# Mutational analysis of a nanobody designed against an HdeA family protein

The target was an HdeA family protein from Hyphomicrobiales.

Target sequence: MTGRFPKIALAAFAGLACALPAAAQDEPVINMQDIDCRTMLKMGGDEQAYTLLYFHGYVSGTKADMVFNGPAFREATDKIMDFCIDNPSAALMEGFEKNR

Starting nanobody, numbered sequentially along the chain: QVQLVQSGGGLVQAGGSLRLSCAASVRVSDLLYAGWYRQAPGKQRELVADIFPKGDTNYADSGKGRFTISRDNAKNTVYLQMNRLKPEDTAVYYCHAILDYRTQESAWGQGTQVTVSS

Predicted starting complex, target first:
């Protein structure tokens, strides 16, 4: 399967504004450590993609790694998805810790 | 394409039981996710119960202790056993299954009405 990262709106956690009513004022504040695998797996496709990309960015940041390695991120993402399918109650960050 | 065909709904008195069935066009053991959702008139669709391949289950508080999700590989069917039904359980119930997250191969069942009379 050819790997494509879906186009990601950088404001994905705070508001995918194109789908929201104009009066949406209370955007959620979410700790990344509170997102579990079950929640990530049930996200819609665009939300899931930008969530995974955000976590990848965080991990790269903690390593001071400025290089985007598409094939490596794709491979890691596949392993993270497999981890989460087997462990839906685990924190999503644990999937990243084990595969990044 | 995955197809899901639901059965088992209907009218029941409060305190009664129903078993909802969701027959899959693929082997149920190949599903990466199966879940039951419900939608009452004027409300958003909400999760009722789901099950993952290793048997990890989760239940919404509204049905916890009364509802049981299960799979029967021989009959290729996902079930929702609903006991001690209440009028507030009245809704259209939908099954959902995911075969592959990477290709997004998934399906929803057609919905079945459950009506609980007081």
């Amino acid at each position: 399967m050819t790997g494509r990262f879906p186009k990601i709106a950088l404001a994905a956690f705070a508001g995918l504004a194109c789908a929201l009513p104009a009066a949406a004022q209370d955007e959620p504040v979410i700790n990344m450590q509170d997102i579990d695998c079950r929640t990530m797996l049930k996200m819609g496709g665009d939300e899931q993609a930008y969530t995974l990309l955000y976590f990848h960015g965080y991990v790269s940041g903690t390593k001071a790694d400025m290089v985007f390695n598409g094939p490596a991120f794709r491979e890691a993402t596949d392993k993270i998805m497999d981890f989460c399918i087997d462990n839906p109650s685990a924190a999503l960050m644990e999937g990243f810790e084990k595969n990044r | 394409q995955v197809q899901l065909v639901q059965s088992g709904g209907g009218l029941v008195q409060a305190g009664g039981s129903l078993r909802l069935s969701c027959a899959a066009s693929v082997r149920v053991s190949d599903l990466l996710y199966a879940g039951w959702y419900r939608q009452a008139p004027g409300k958003q669709r909400e999760l009722v119960a789901d099950i993952f391949p290793k048997g990890d289950t989760n239940y919404a508080d509204s049905g916890k202790g009364r509802f049981t999700i299960s799979r029967d590989n021989a009959k290729n069917t996902v079930y929702l056993q609903m006991n001690r039904l209440k009028p507030e359980d009245t809704a259209v119930y939908y099954c959902h299954a995911i075969l592959d997250y990477r290709t997004q191969e998934s399906a929803w069942g057609q919905g079945t009405q459950v009506t609980v009379s007081s």

All structures and outcomes were computed rather than measured, and may not reflect real binding.

## 1. D50→H + R102→Y

With D50→H + R102→Y, predicted binding suffered. In the starting binder, D50 in CDR2 formed salt bridges with target R38 and K42, and R102 in CDR3 formed one with target D78. The candidate could not be placed reliably on the target, plausibly because both complementary charges were gone. The starting sequence remained the working design.

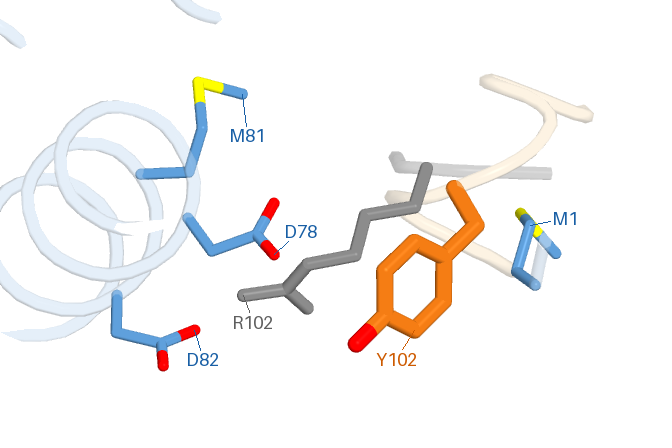
R102→Y is overlaid on the earlier design's pose near target D78, M81 and D82, with the old side chain gray, the new one orange and target residues blue. The close-ups each come from a single predicted structure, whose polar contacts are dashed; a bond that most other predictions lack is treated as absent in the text.

## 2. Q104→R + S106→E

Within CDR3, Q104→R + S106→E left predicted affinity about the same. Binder Q104 had only grazed target G45, whereas arginine hydrogen-bonded to the backbone of target M43. Position 106 made no lasting contact in either form. The added hydrogen bond brought no evident net benefit, and neither mutation was kept.

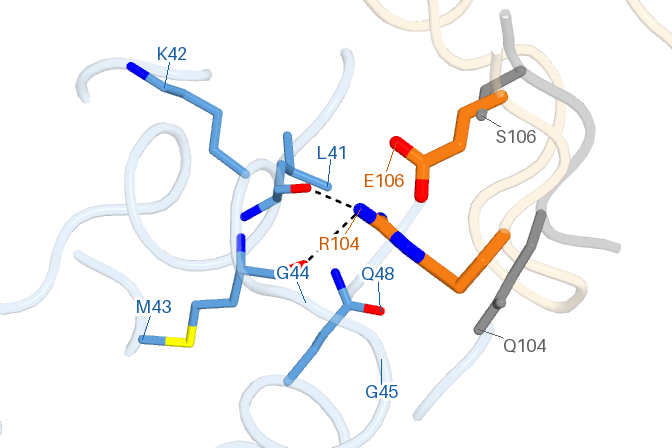
Q104→R + S106→E is shown with target residues L41 through G45 and Q48.

## 3. F52→L + Y101→F

For the F52→L + Y101→F candidate, expected affinity fell relative to the working design. Binder F52 in CDR2 had rested against target R38, L41 and P88, and Y101 in CDR3 against target L41, M81 and I85. No dependable binding mode emerged, so the loss could have reflected the missing ring at 52, the missing hydroxyl at 101, or both.

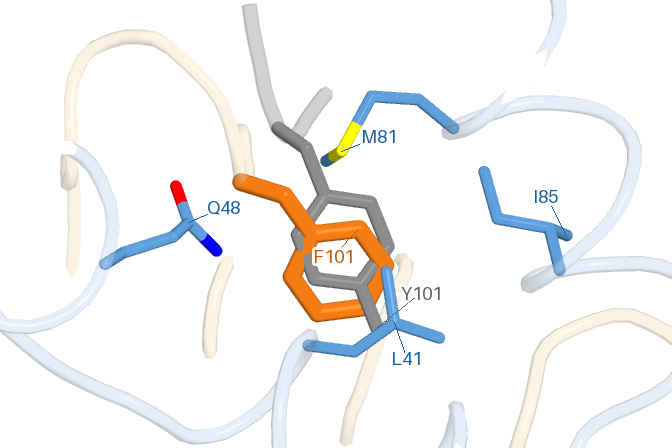
Y101→F is shown with target L41, Q48, M81 and I85.

## 4. F52→Q + Y101→I

In the case of F52→Q + Y101→I, modelled binding weakened. The same two aromatic residues gave way to a polar amide and a shorter, branched side chain, and the binder's placement was again uncertain. Broad rings probably covered the largely nonpolar surface around target L41 better.

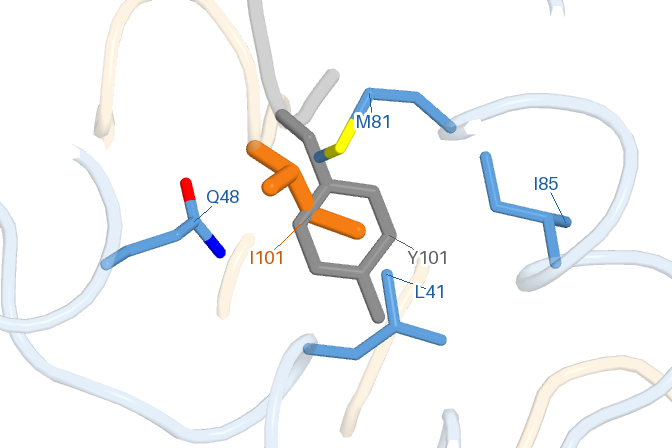
Y101→I appears beside target L41, Q48, M81 and I85.

## 5. N58→D + Y101→W + Q104→R

The N58→D + Y101→W + Q104→R change increased the binder's predicted affinity. In CDR2, D58 lay against target R38 as asparagine had, while W101 took over the tyrosine's contacts with target L41, M81 and I85. Binder R104 hydrogen-bonded to target Q48 and the M43 backbone.

The larger indole may have covered the hydrophobic patch more fully, although no mutation could be credited alone. All three entered the working design.

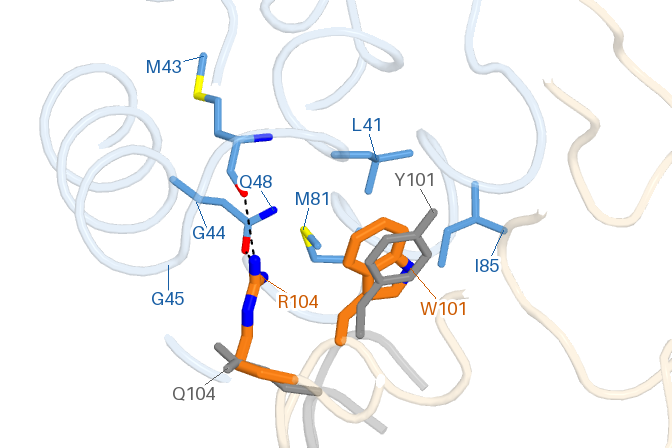
Y101→W + Q104→R is shown with target L41, M43, Q48, M81 and I85.

## 6. L32→I + A34→V

For L32→I + A34→V, computed affinity rose above that of the working design. In CDR1, isoleucine preserved the leucine's contact with target I85, and neither residue at 34 engaged the target steadily. The contacts did not explain the gain, though the two β-branched side chains might have altered packing within the binder. Both were carried forward.

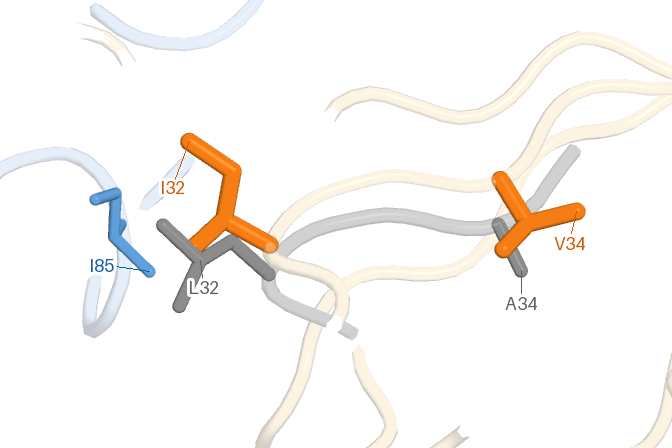
L32→I + A34→V is drawn with target I85.

## 7. D58→L + I98→L

With D58→L + I98→L, predicted binding improved. Binder L58 stayed against target R38, and D50 gained a packing contact with the same arginine. In CDR3, position 98 only brushed target L41 before and after. Leucine at 58 may have suited the aliphatic stretch of the arginine side chain, but its effect was not isolated. Both mutations joined the working design.

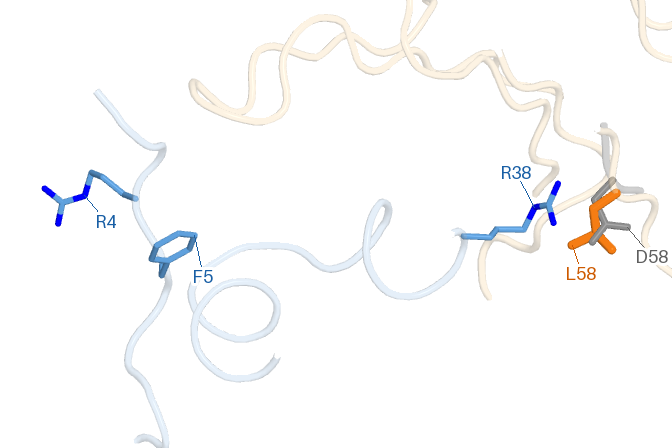
D58→L is shown with target R4, F5 and R38.

## 8. F52→L + R102→N

Within the binder, F52→L + R102→N sharply decreased expected affinity. It removed both the ring that had lain against target R38, L41 and P88 and the charge that had paired with target D78. The complex could no longer be modelled with confidence, and either loss could have been responsible.

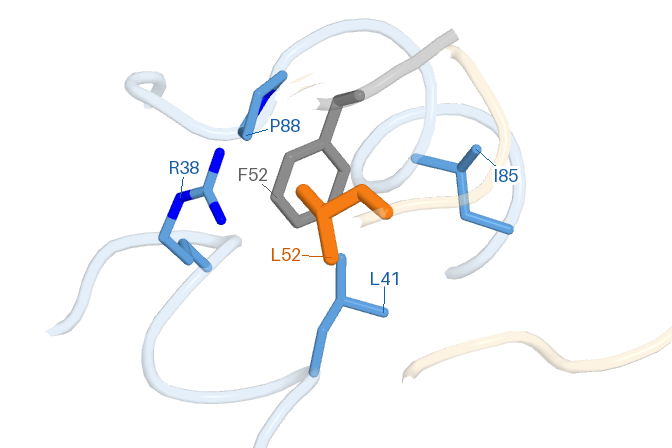
F52→L appears among target R38, L41, I85 and P88.

## 9. L58→F + R104→P

For the L58→F + R104→P candidate, predicted affinity fell far below that of the working design. Binder F58 still met target R38, but P104 lost the arginine's hydrogen bond to the target M43 backbone and its contact with G45. The binder shifted, with W101 reaching target T77 and D56 losing a hydrogen bond to target S89. Proline may have distorted CDR3, or the bulkier residue at 58 may have displaced CDR2.

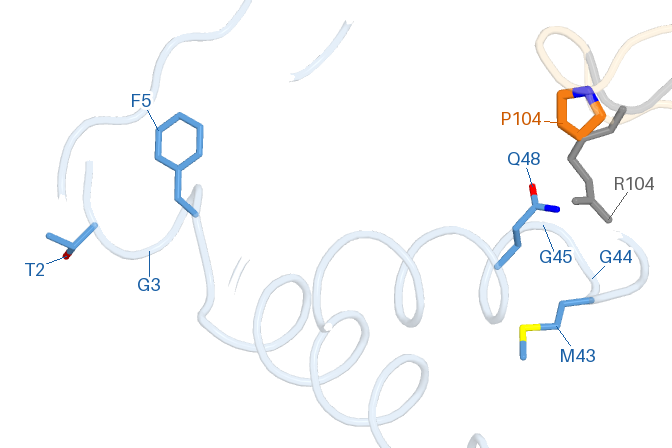
R104→P is shown with target residues including M43, G44, G45 and Q48.

## 10. I32→N + P53→T

On introduction of I32→N + P53→T, modelled binding improved. Binder N32 remained against target I85, which T53 in CDR2 touched more lightly than proline had. Elsewhere, framework Y37 gained a hydrogen bond to target K42, and W101 gained one to target D82 along with renewed packing against I85. Binder R102 lost its salt bridge to target D78 and in this candidate paired with D82.

Because the new contacts arose away from the mutated sites, a subtle readjustment of the loops was a plausible cause. This candidate became the working design.

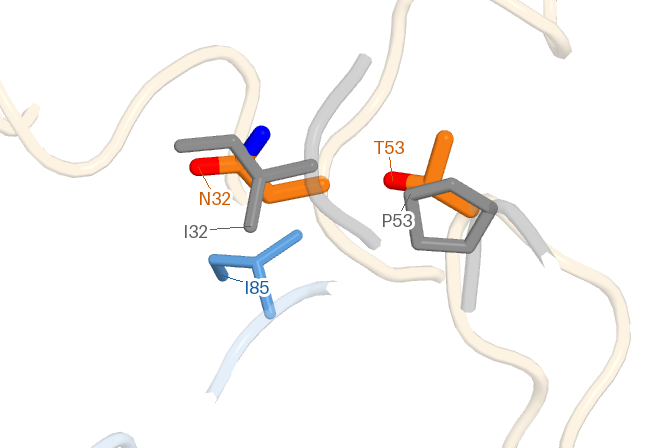
I32→N + P53→T is drawn beside target I85.

## 11. T53→P + K54→N

Within CDR2, T53→P + K54→N greatly reduced predicted affinity. The restored proline, like threonine, made only glancing contact with target I85. Binder K54 had lain against target D86 and formed a salt bridge with it, whereas the shorter, neutral asparagine merely skimmed target D86 and P88. The lost charge pair was a likely cost, and the return of proline may have added to it.

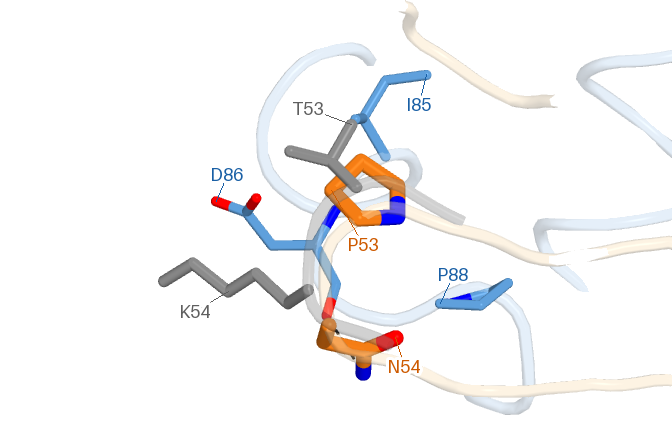
T53→P + K54→N is shown with target I85, D86 and P88.

## 12. D50→N + R102→K

For D50→N + R102→K, computed affinity dropped steeply from that of the working design. Binder D50 had bridged target R38 and K42, and R102 had paired with target D82, but the candidate had no reliable placement. Since lysine kept its position's charge and asparagine did not, neutralizing position 50 seemed the likelier cause, though the two were not separated.

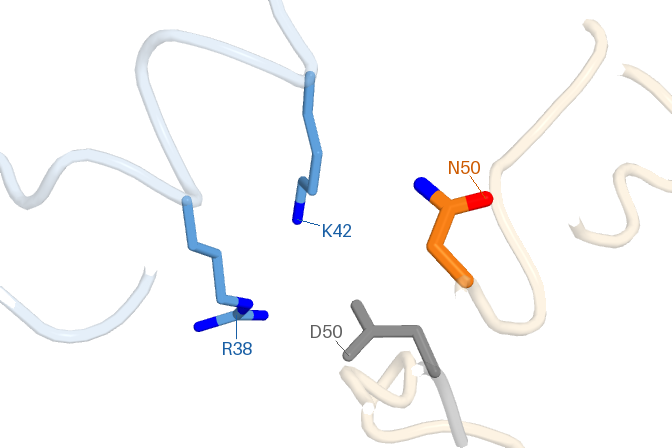
D50→N appears with target R38 and K42.

## 13. K54→S + W101→Y

With K54→S + W101→Y, predicted binding suffered badly. Serine still touched target D86 but could not form the salt bridge. Tyrosine kept the contacts with target M81 and I85 and the hydrogen bond to D82, but lacked the tryptophan's packing against D78. Binder Y37 lost its bond to target K42, while R104 regained one to the target M43 backbone. Both the missing charge and the smaller ring may have contributed.

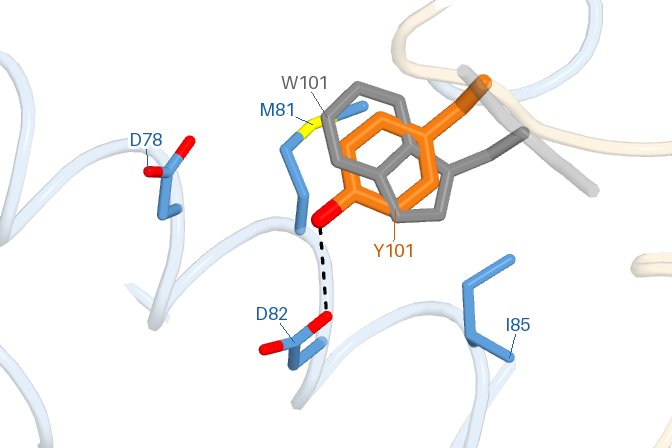
W101→Y is shown with target D78, M81, D82 and I85.

## 14. N32→F + W101→Y

The N32→F + W101→Y change markedly lowered the binder's expected affinity. Both original residues had leaned on target I85, and no trustworthy arrangement was found for their replacements. Phenylalanine may have crowded this shared site, or tyrosine may have covered too little of the target helix.

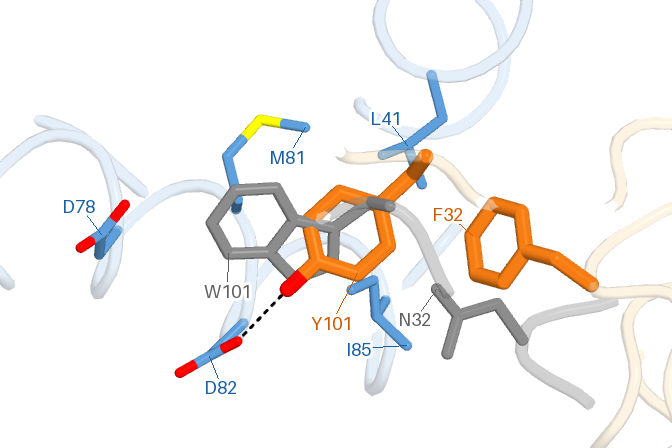
N32→F + W101→Y is drawn with target L41, D78, M81, D82 and I85.

## 15. N32→W + D56→Q

For the N32→W + D56→Q candidate, modelled affinity fell far short of the working design's. Binder W32 spread over target L41, M81 and I85, while W101 lost its contacts with target D78, D82 and I85, suggesting that the two indoles competed for space.

In CDR2, Q56 still touched target P88 but exchanged the aspartate's salt bridge to R38 and hydrogen bond to S89 for packing and a backbone hydrogen bond at target D86. New contacts from binder L47, L58 and R102 to target R38, P88 and D78, respectively, did not compensate.

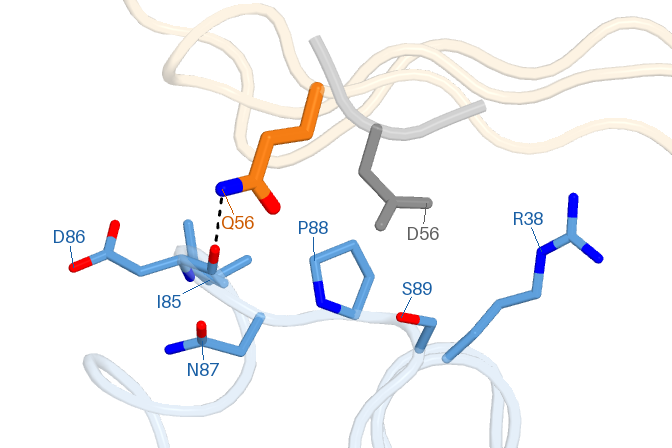
D56→Q is shown with target R38 and residues I85 through S89.

## 16. F52→S + L58→F

In the case of F52→S + L58→F, predicted binding deteriorated severely. Binder F52 had contacted target R38, L41, K42 and P88, with L58 also resting on R38. The candidate's position could not be established. Serine was probably too small to fill the vacated space, and a ring at 58 did not make up for it.

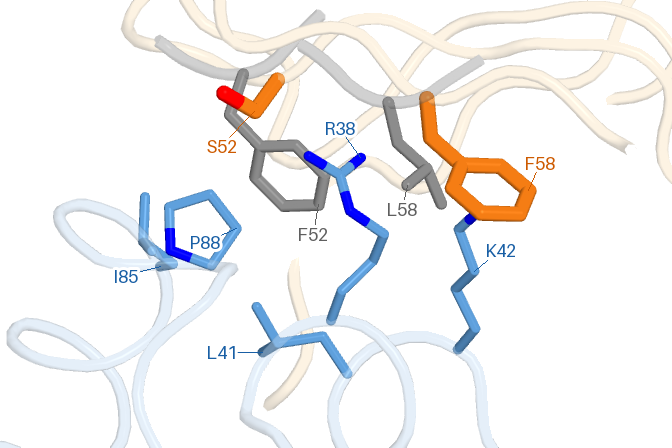
F52→S + L58→F appears with target R38, L41, K42, I85 and P88.

## 17. N32→K + D50→G + T53→I

Within the binder, N32→K + D50→G + T53→I strongly decreased computed affinity. Glycine removed the carboxylate that had paired with target R38 and K42, while the other mutations enlarged two side chains near target I85. No convincing complex resulted. This fitted a need for negative charge at 50, although added bulk could also have mattered.

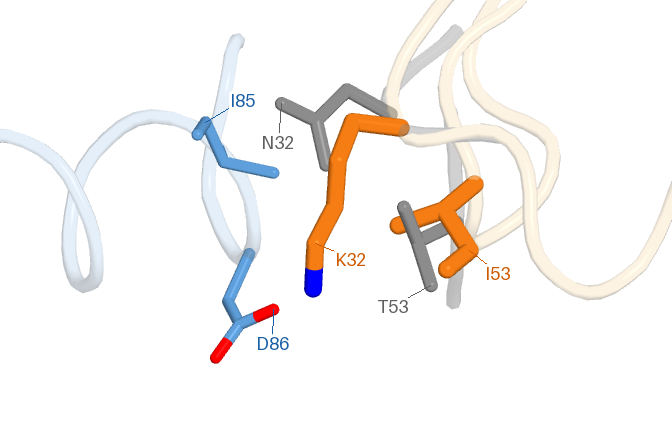
N32→K + T53→I is shown with target I85 and D86.

## 18. N32→A + F52→L

For N32→A + F52→L, predicted affinity fell sharply relative to the working design. Alanine no longer held target I85, and leucine kept target R38 and P88 but lost L41 and K42, which binder W101 picked up as the pose moved. Binder Y37 lost its bond to target K42, and D56 traded its R38 salt bridge and P88 contact for a backbone hydrogen bond to target R38. The smaller side chains apparently failed to hold the earlier orientation.

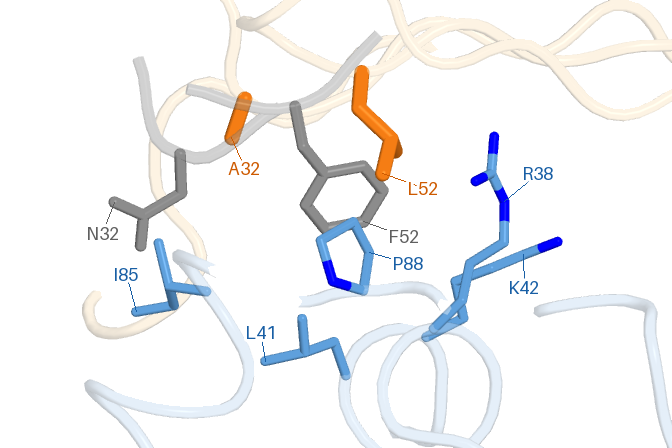
N32→A + F52→L is drawn with target R38, L41, K42, I85 and P88.

## 19. K54→R + W101→Y

With K54→R + W101→Y, expected binding suffered heavily. Arginine preserved both the packing and the salt bridge with target D86. As in candidate 13, tyrosine retained target M81, D82 and I85 but lost D78, and binder Y37 lost its bond to target K42. The recurrence despite an intact charge pair pointed to the tryptophan's removal as the likelier cause.

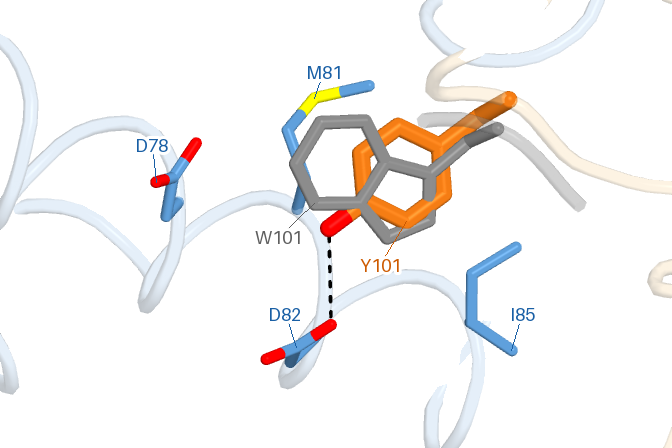
W101→Y appears beside target D78, M81, D82 and I85.

## Final design and target preferences

Candidate 10 was the best overall, with a confidently modelled interface and far better predicted binding than the start. It carried L32→N + A34→V + P53→T + N58→L + I98→L + Y101→W + Q104→R.

Final sequence: QVQLVQSGGGLVQAGGSLRLSCAASVRVSDLNYVGWYRQAPGKQRELVADIFTKGDTLYADSGKGRFTISRDNAKNTVYLQMNRLKPEDTAVYYCHALLDWRTRESAWGQGTQVTVSS

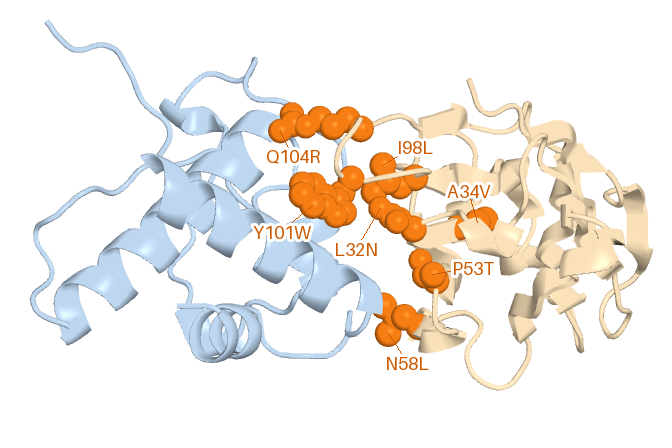
The whole final complex is shown with the target pale blue, the binder pale orange and side chains that differ from the start as orange spheres.

The predictions favored two aromatic anchors surrounded by complementary charges, although every preference was inferred from combined mutations. Binder F52 covered target R38, L41, K42 and P88, while W101 lay along target D78, M81 and I85 and hydrogen-bonded to D82. Acidic residues at binder positions 50 and 56 met the target's basic R38 and K42 patch, supported by L58 and Y33 packing and a hydrogen bond from Y37. Basic residues at 54 and 102 met target D86 and D82. A medium-sized residue at 32 suited target I85, with asparagine there and threonine at 53 the best pairing tried.

The predictions argued against shrinking either aromatic anchor, neutralizing the charged positions, placing a large ring or a very small side chain at 32, or introducing proline at 104.